Substitutions in a minibinder against a bacterial adenylyltransferase

Target, the probable nicotinate-nucleotide adenylyltransferase of Acholeplasma laidlawii: MVLVYGGSFNPPTIAHEAIIHKLHEEFKPKKILIVPTGNYFSWKTDLIDFEHRFKMVELMTQHLDYVEISRLENTKAFLGSYHTLNELSKRYDDLYFVVGADHIKTLDQWKDYKKLIENYKFILLTRNNYTFDDDLLSKLGLKYEKMMFQSDISSSEIRKNLNQNLDKLNLNVKTYILENKLYEEVKV

Starting design, a 64-residue minibinder: MSLLERYKEISDKAEDDDSGGSFEAAWVAHRQLLRDAKAEYPPAERRAVVAIYRERYPDDTEIQ

Computed backbone of the complex, before any changes:
């Protein structure tokens, strides 16, 4: 079992860290592959460059021997989740895609979704008290496990109010952010 | 609300969700927004946002 956990990690938070630990505890995977997204949204001035986000995830997870971080999605175009999993399948077997459960409602509109469902299994994360639509899951023919995770931590809130949210960051990530002057507040 | 503001809100929500599939869901929502925009917005305003969309999703020929 190898888990694929994607996200922007802008910044990575103690909520992301807690999800990684819970995935390891519940499923005991051989590896958790962290896949930070590319800079697909270049109009956003607060989307920090990929290399900073990669480094912060590395600093947060470097003590975990079951974590590996991929540069695969360091691209200018979104290539789709099937493409990512297909590339990772060249090196890893028995891949599970970690997905927020509320995104399943549009899964049949995702790029190459039939191949994604046919070739890969899922871990569905609950956020914000999401109720599973069992009829939809059955109709899609999804092979999945469930994991409940509740957090009120938001990367966007941290970016807007960095100094008020430093306690929501891993210590090494916080130090990196401050040393590199990332997410500095714009004063009026 | 401008079309660009609506487009950016979809992207912001995906980043705030920050889970697997959030960017797939954003892509689905961006396509739907731009399809609906043909009837809702001036062509020049729509073309400006389609240019942004094509930079990120160059293989999608549905949105014109």
């Amino acid at each position: 079992m190898v888990l694929v956990y994607g996200g922007s990690f802008n910044p990575p938070t103690i909520a992301h860290e807690a999800i990684i630990h819970k995935l390891h505890e519940e499923f005991k995977p051989k590896k958790i592959l962290i896949v930070p997204t590319g800079n697909y949204f270049s109009w956003k001035t607060d989307l920090i460059d990929f290399e900073h986000r990669f480094k912060m995830v590395e600093l947060m997870t470097q003590h975990l021997d079951y974590v590996e971080i991929s540069r695969l999605e360091n691209t200018k175009a979104f290539l789709g989740s099937y493409h990512t999993l297909n590339e990772l399948s060249k090196r890893y077997d028995d891949l599970y895609f970690v997905v927020g459960a509320d995104h399943i409602k549009t899964l049949d509109q995702w790029k190459d979704y039939k191949k994604l469902i046919e070739n890969y299994k899922f871990i569905l994360l609950t956020r914000n008290n999401y109720t599973f639509d069992d009829d939809l899951l059955s109709k899609l023919g999804l092979k999945y496990e469930k994991m409940m995770f509740q957090s009120d931590i938001s990367s966007s809130e941290i970016r807007k109010n960095l100094n008020q949210n430093l306690d929501k960051l891993n210590l090494n990530v916080k130090t990196y952010i401050l040393e590199n002057k990332l997410y500095e507040e714009v004063k009026v | 609300m401008s079309l660009l503001e609506r487009y950016k809100e979809i992207s912001d929500k995906a980043e705030d969700d920050d889970s697997g599939g959030s960017f797939e869901a954003a892509w689905v929502a961006h396509r739907q927004l731009l399809r609906d925009a043909k009837a809702e917005y001036p062509p020049a305003e729509r073309r400006a946002v389609v240019a942004i969309y094509r930079e990120r999703y160059p293989d999608d020929t549905e949105i014109q």

The site on the target comprised a polar region around S8 and H16, an aromatic loop carrying Y40, F41 and W43, and a surface formed by F78, S81, H103 and W110. The binder engaged it with three helices and adjoining loops, including residues 17 to 20 between helices 1 and 2. All structures and outcomes described here were predicted by a structural model and have not been verified by measurement.

R56V, in helix 3, left predicted binding about the same as that of the starting design. The arginine had rested against target Y40 and hydrogen-bonded to its backbone. Valine lost that bond but touched both Y40 and F41, and the main-chain bond to target F78 survived. The substitution was not kept.

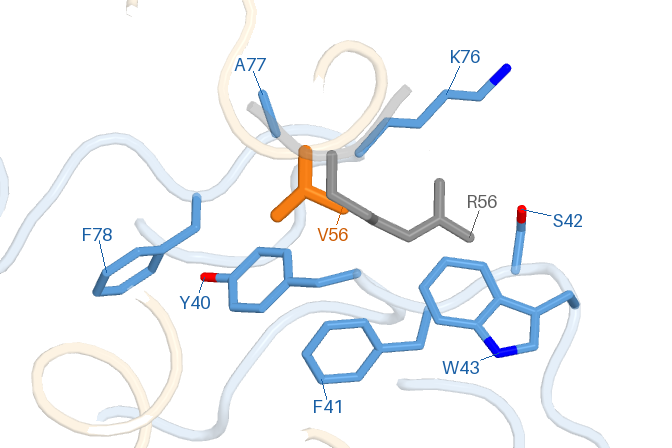
R56V near target Y40, F41 and F78, with the old side chain in gray, the new one in orange and target residues in blue. Here and below, any dashes link polar atoms that lie close in one sampled model; the discussion ignores those that don't recur across predictions.

The loop mutant D17S was neither a better nor a poorer predicted binder. Serine hydrogen-bonded to target H103 as aspartate had, suggesting that this contact did not require a negative charge. The starting design remained the best design so far.

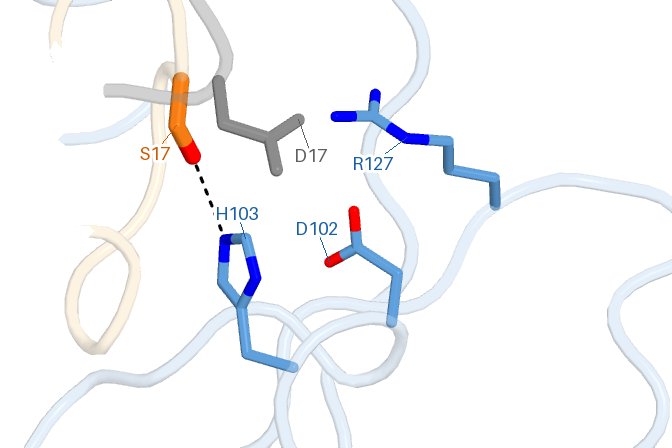
D17S beside target D102, H103 and R127.

Combining F23T and E24F in helix 2 gave a poorer predicted binder. Binder F23 had lain against target S8, T37 and F41, whereas threonine met Y40, F41 and F78. Phenylalanine at 24 added contact with target G80 and K111 but could not reproduce the glutamate's hydrogen bonds to the side chain and backbone of S81. Binder D18 also lost its bonds to target S8. Either substitution could have been responsible, and both were dropped.

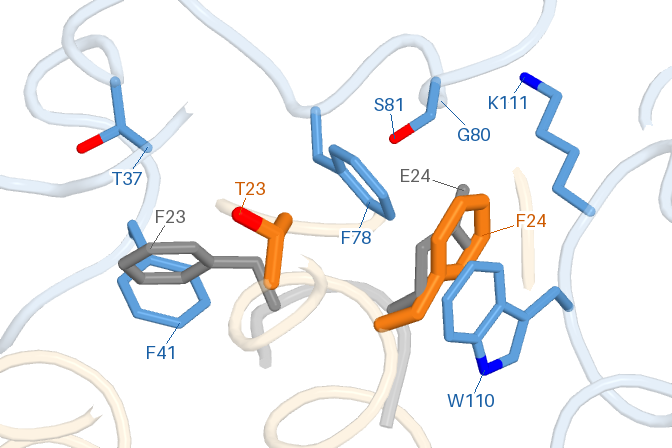
F23T and E24F among target T37, F41, F78, S81 and W110.

With E15Q in helix 1 and E55Y in helix 3, predicted binding was essentially unchanged. Position 15 exchanged a salt bridge to target R159 and a hydrogen bond to N10 for contact with F41 and L47 and a main-chain bond to S8. Position 55 only grazed target K76 with either side chain. Neither substitution was retained.

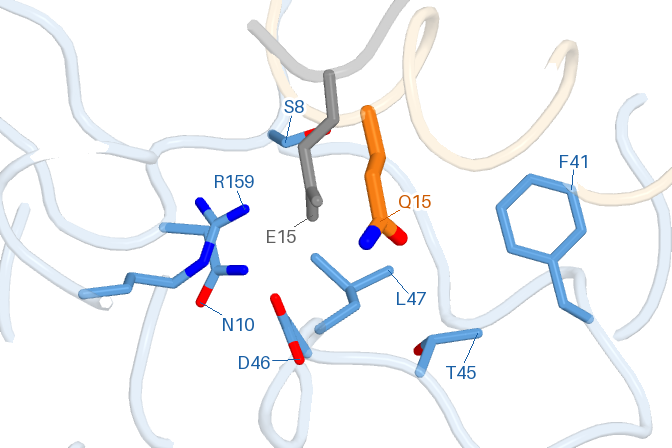
E15Q with target S8, N10, F41, L47 and R159.

E24M produced a predicted binder comparable to the start and was set aside. Methionine gave up the hydrogen bonds to target S81, stayed against F78 and W110, and reached G80 and K111. The wider contact of this flexible, nonpolar chain may have offset the lost bonds.

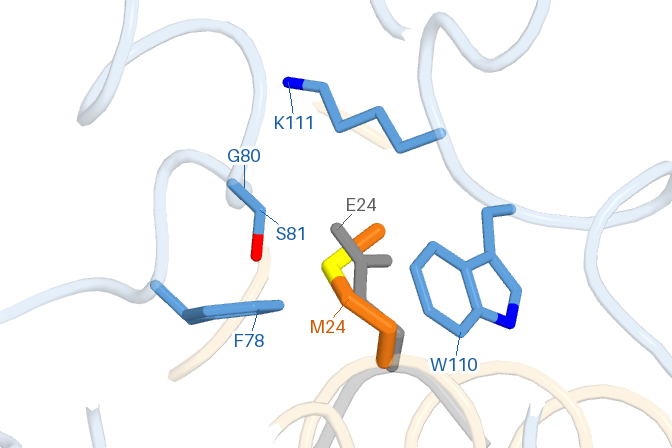
E24M among target F78, G80, S81, W110 and K111.

The E24D mutant was a better predicted binder and became the best design so far. Aspartate preserved the hydrogen bonds to the side chain and backbone of target S81 and still lay against F78 and W110. Being one methylene shorter, it may have held the carboxylate in place with less flexibility to lose on binding, although the similar contacts did not establish a cause.

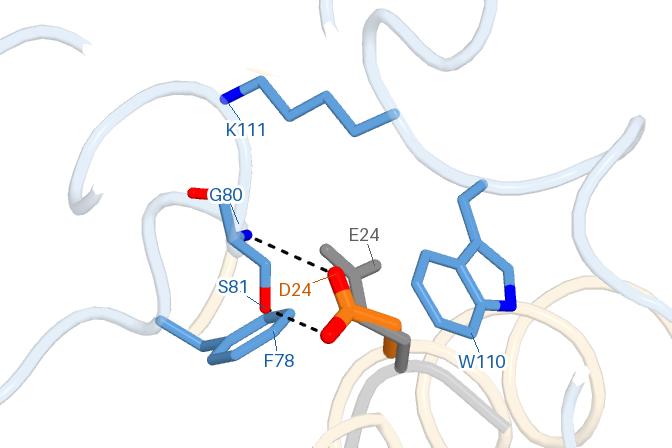
E24D next to target F78, S81 and W110.

On the D24 background, E15V with D18L made no appreciable difference to predicted binding. Binder E15 had by now formed a salt bridge with target K44, which valine lost while staying against L47. In the loop, leucine replaced the aspartate's hydrogen bonds to target S8 and H16 with nonpolar contact at A15, H16 and I19 and a main-chain bond to Y5. Gains and losses may have balanced, and the pair was not carried forward.

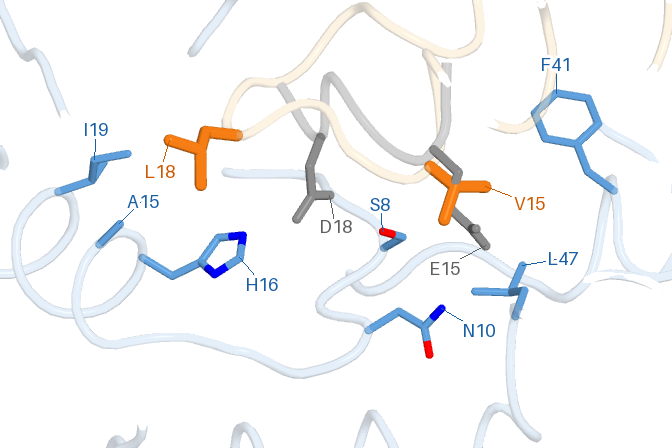
E15V and D18L with target S8, A15, H16, I19 and L47.

A25Q, in helix 2, yielded an equivalent predicted binder and was not adopted. Both alanine and glutamine leaned on target H103, and the longer side chain found no new partner for its amide.

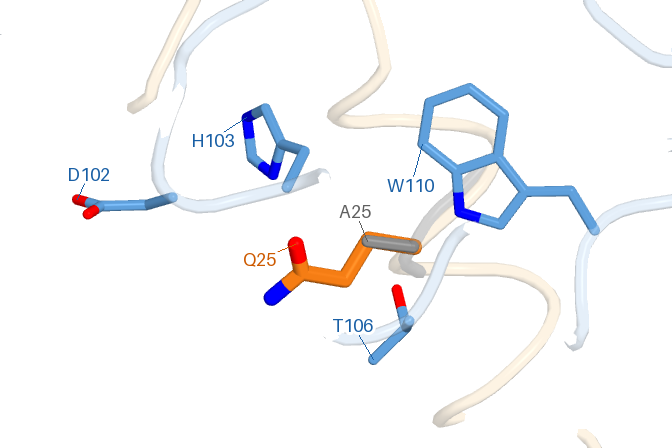
A25Q near target H103, T106 and W110.

S19Y together with A25Y made the design a poorer predicted binder, and neither was kept. Binder S19 had hydrogen-bonded to target H103, whereas the tyrosine lay against R127 and F149 and bonded to the backbone of F149 and S151. Binder Y25 simply maintained the contact with target H103. A bulky ring may have disturbed the loop, since binder D18 lost its bond to the target S8 backbone, but the two substitutions were not separated.

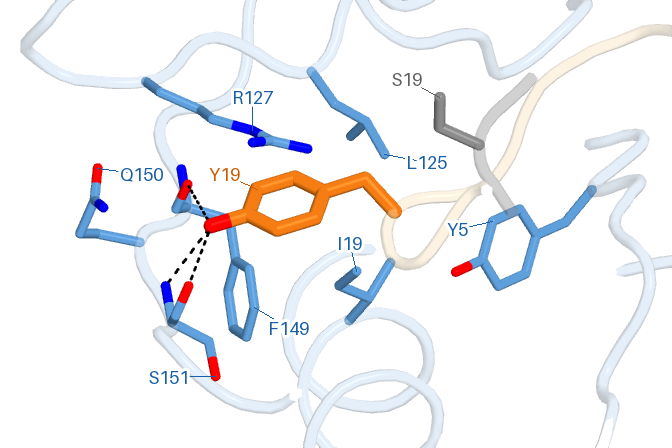
S19Y near target Y5, R127, F149 and S151, with the old binder superimposed on the new pose.

The mutant carrying D12Y and D24K was a much poorer predicted binder. Tyrosine at 12, in helix 1, traded a salt bridge with target K44 for a hydrogen bond to D46. Lysine at 24 reached target E73 to form a salt bridge but lost the bonds to S81, plausibly because its ammonium group cannot accept hydrogen bonds as a carboxylate does. The share of each substitution was unresolved, and both aspartates stayed.

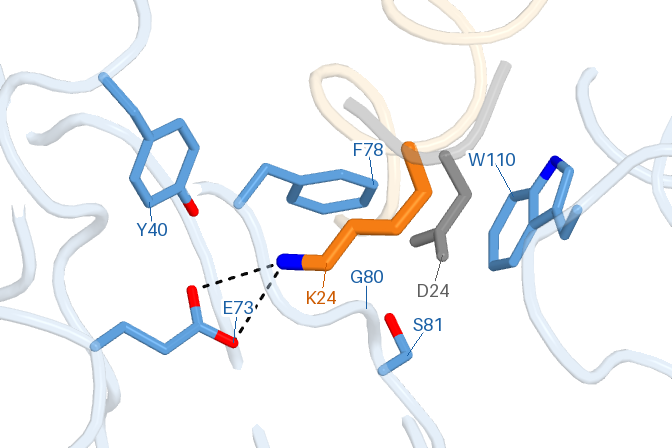
D24K among target E73, F78, S81 and W110.

Predicted binding held steady with E15N, which was not retained. Asparagine lost the salt bridge to target K44 but removed a negative charge close to D46, kept contact with L47 and made a main-chain bond to S8. The lost attraction and relieved repulsion may have cancelled.

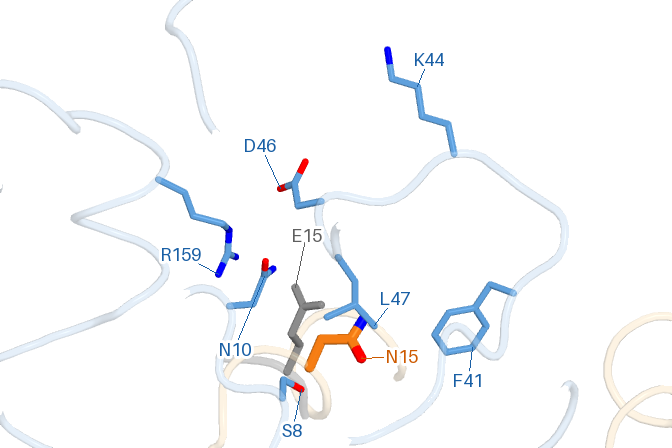
E15N beside target S8, K44, D46 and L47.

Pairing E15V with S22Q resulted in a better predicted binder, and both joined D24 in the best design so far. Valine gave up the salt bridge to target K44, avoided the like charge of D46, and settled against F41 and L47, suitable neighbours for a nonpolar side chain. Glutamine at 22, in helix 2, touched target H103 as serine had. Binder D18 also gained a main-chain bond to target Y5. Neither substitution was tested alone, so the gain belonged to the pair.

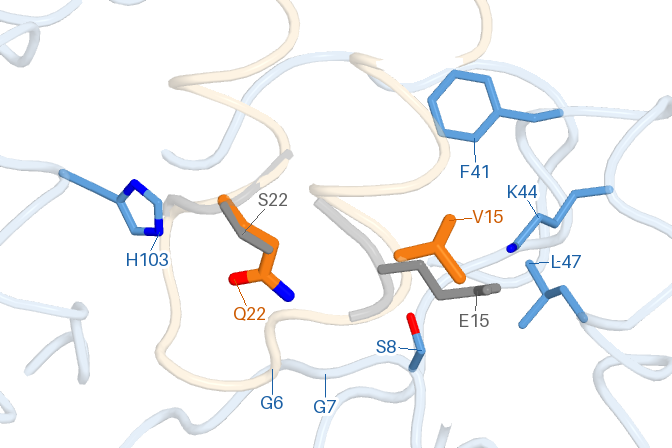
E15V and S22Q with target S8, F41, L47 and H103.

Introduced into that design, F23P gave a similar predicted binder and was left out. Proline lost the phenylalanine's contact with target T37 but still met Y40, F41 and F78. Its nonpolar ring and its location near the beginning of helix 2, where proline is more readily accommodated, may explain the tolerance.

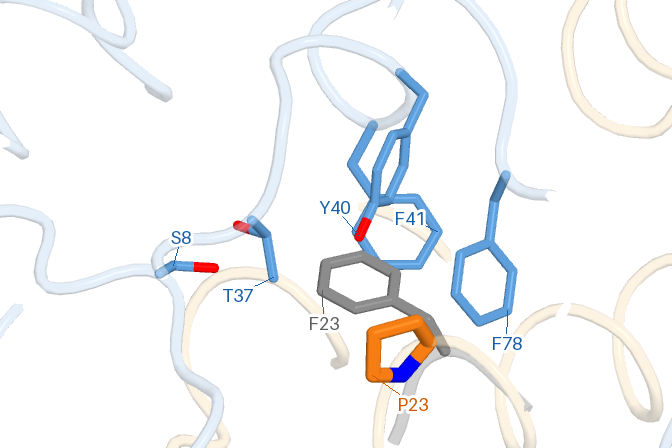
F23P near target T37, Y40, F41 and F78.

D17R led to a poorer predicted binder and was discarded. Arginine formed a salt bridge with target D102, but it lost the hydrogen bond to H103 and brought a positive charge close to R127. Since aspartate and serine had both bonded to target H103 and fared alike, a short polar side chain appeared to suit this position.

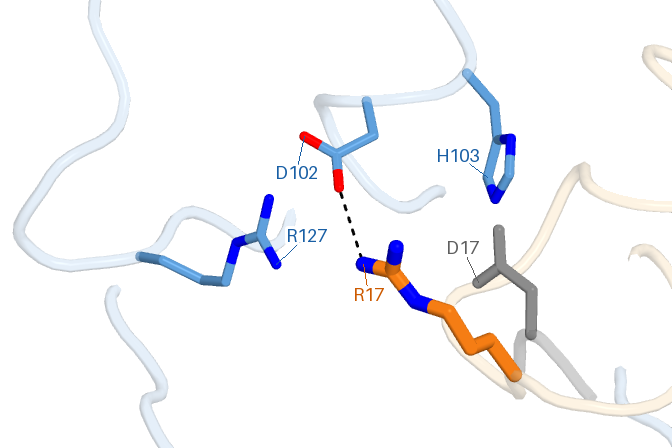
D17R beside target D102, H103 and R127.

With R56S, the design was a better predicted binder, and the substitution was kept. In this background the arginine had touched target Y40 without a steady hydrogen bond to it. Serine bonded to the Y40 backbone, contacted F41 and preserved the main-chain bond to F78. Valine had also reached target F41 without benefit, so small size combined with a hydroxyl may have mattered, though valine was tested in an earlier background.

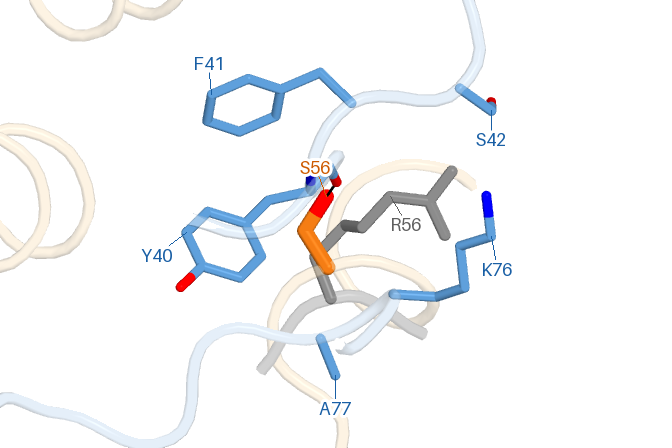
R56S near target Y40, F41 and S42.

D12G combined with D24Y produced a far poorer predicted binder, and neither was carried forward. Glycine removed the salt bridge to target K44, made no lasting contact of its own and may have destabilized helix 1. Tyrosine extended to target L116 and bonded to the backbone of S81 and Y82, but lost the bond to the S81 side chain. The K44 bridge from binder D12 had vanished without penalty in the E15N mutant, which pointed tentatively to position 24.

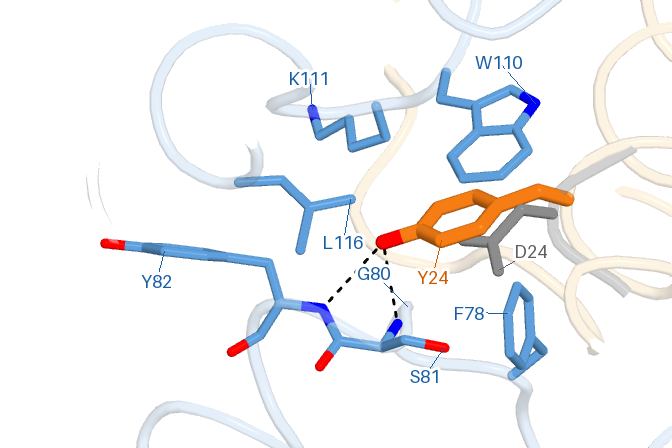
D24Y among target F78, S81, Y82, W110 and L116.

The best design overall carried E15V, S22Q, E24D and R56S. It was a far better predicted binder than the start, and its interface was modelled with confidence.

Final design: MSLLERYKEISDKAVDDDSGGQFDAAWVAHRQLLRDAKAEYPPAERRAVVAIYRESYPDDTEIQ

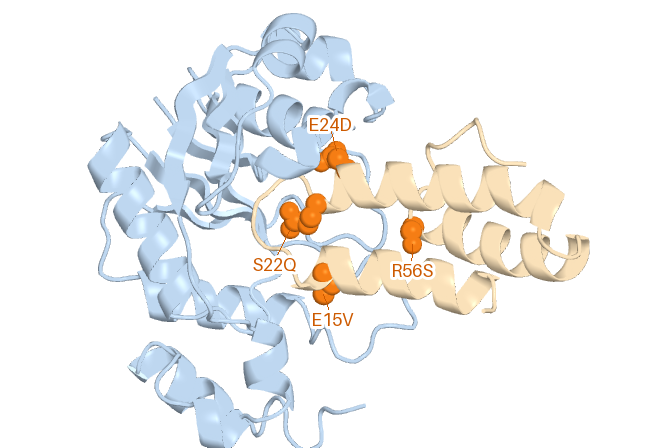
The final complex, with the target in pale blue, the binder in pale orange and side chains that differ from the start as orange spheres.

Taken together, the predictions favored short polar side chains at three binder positions: aspartate at 24 bonding to target S81, serine at 56 bonding to the target Y40 backbone, and aspartate or serine at 17 bonding to target H103. They also favored valine at 15, against target F41 and L47, when paired with glutamine at 22. Binder D18 linked the loop to target S8 and H16, though leucine was tolerated alongside E15V, and either phenylalanine or proline at 23 covered target Y40, F41 and F78. The predictions disfavored arginine at 17 and, on the evidence of double mutants only, tyrosines at 19 and 25 together and lysine or an aromatic ring at 24.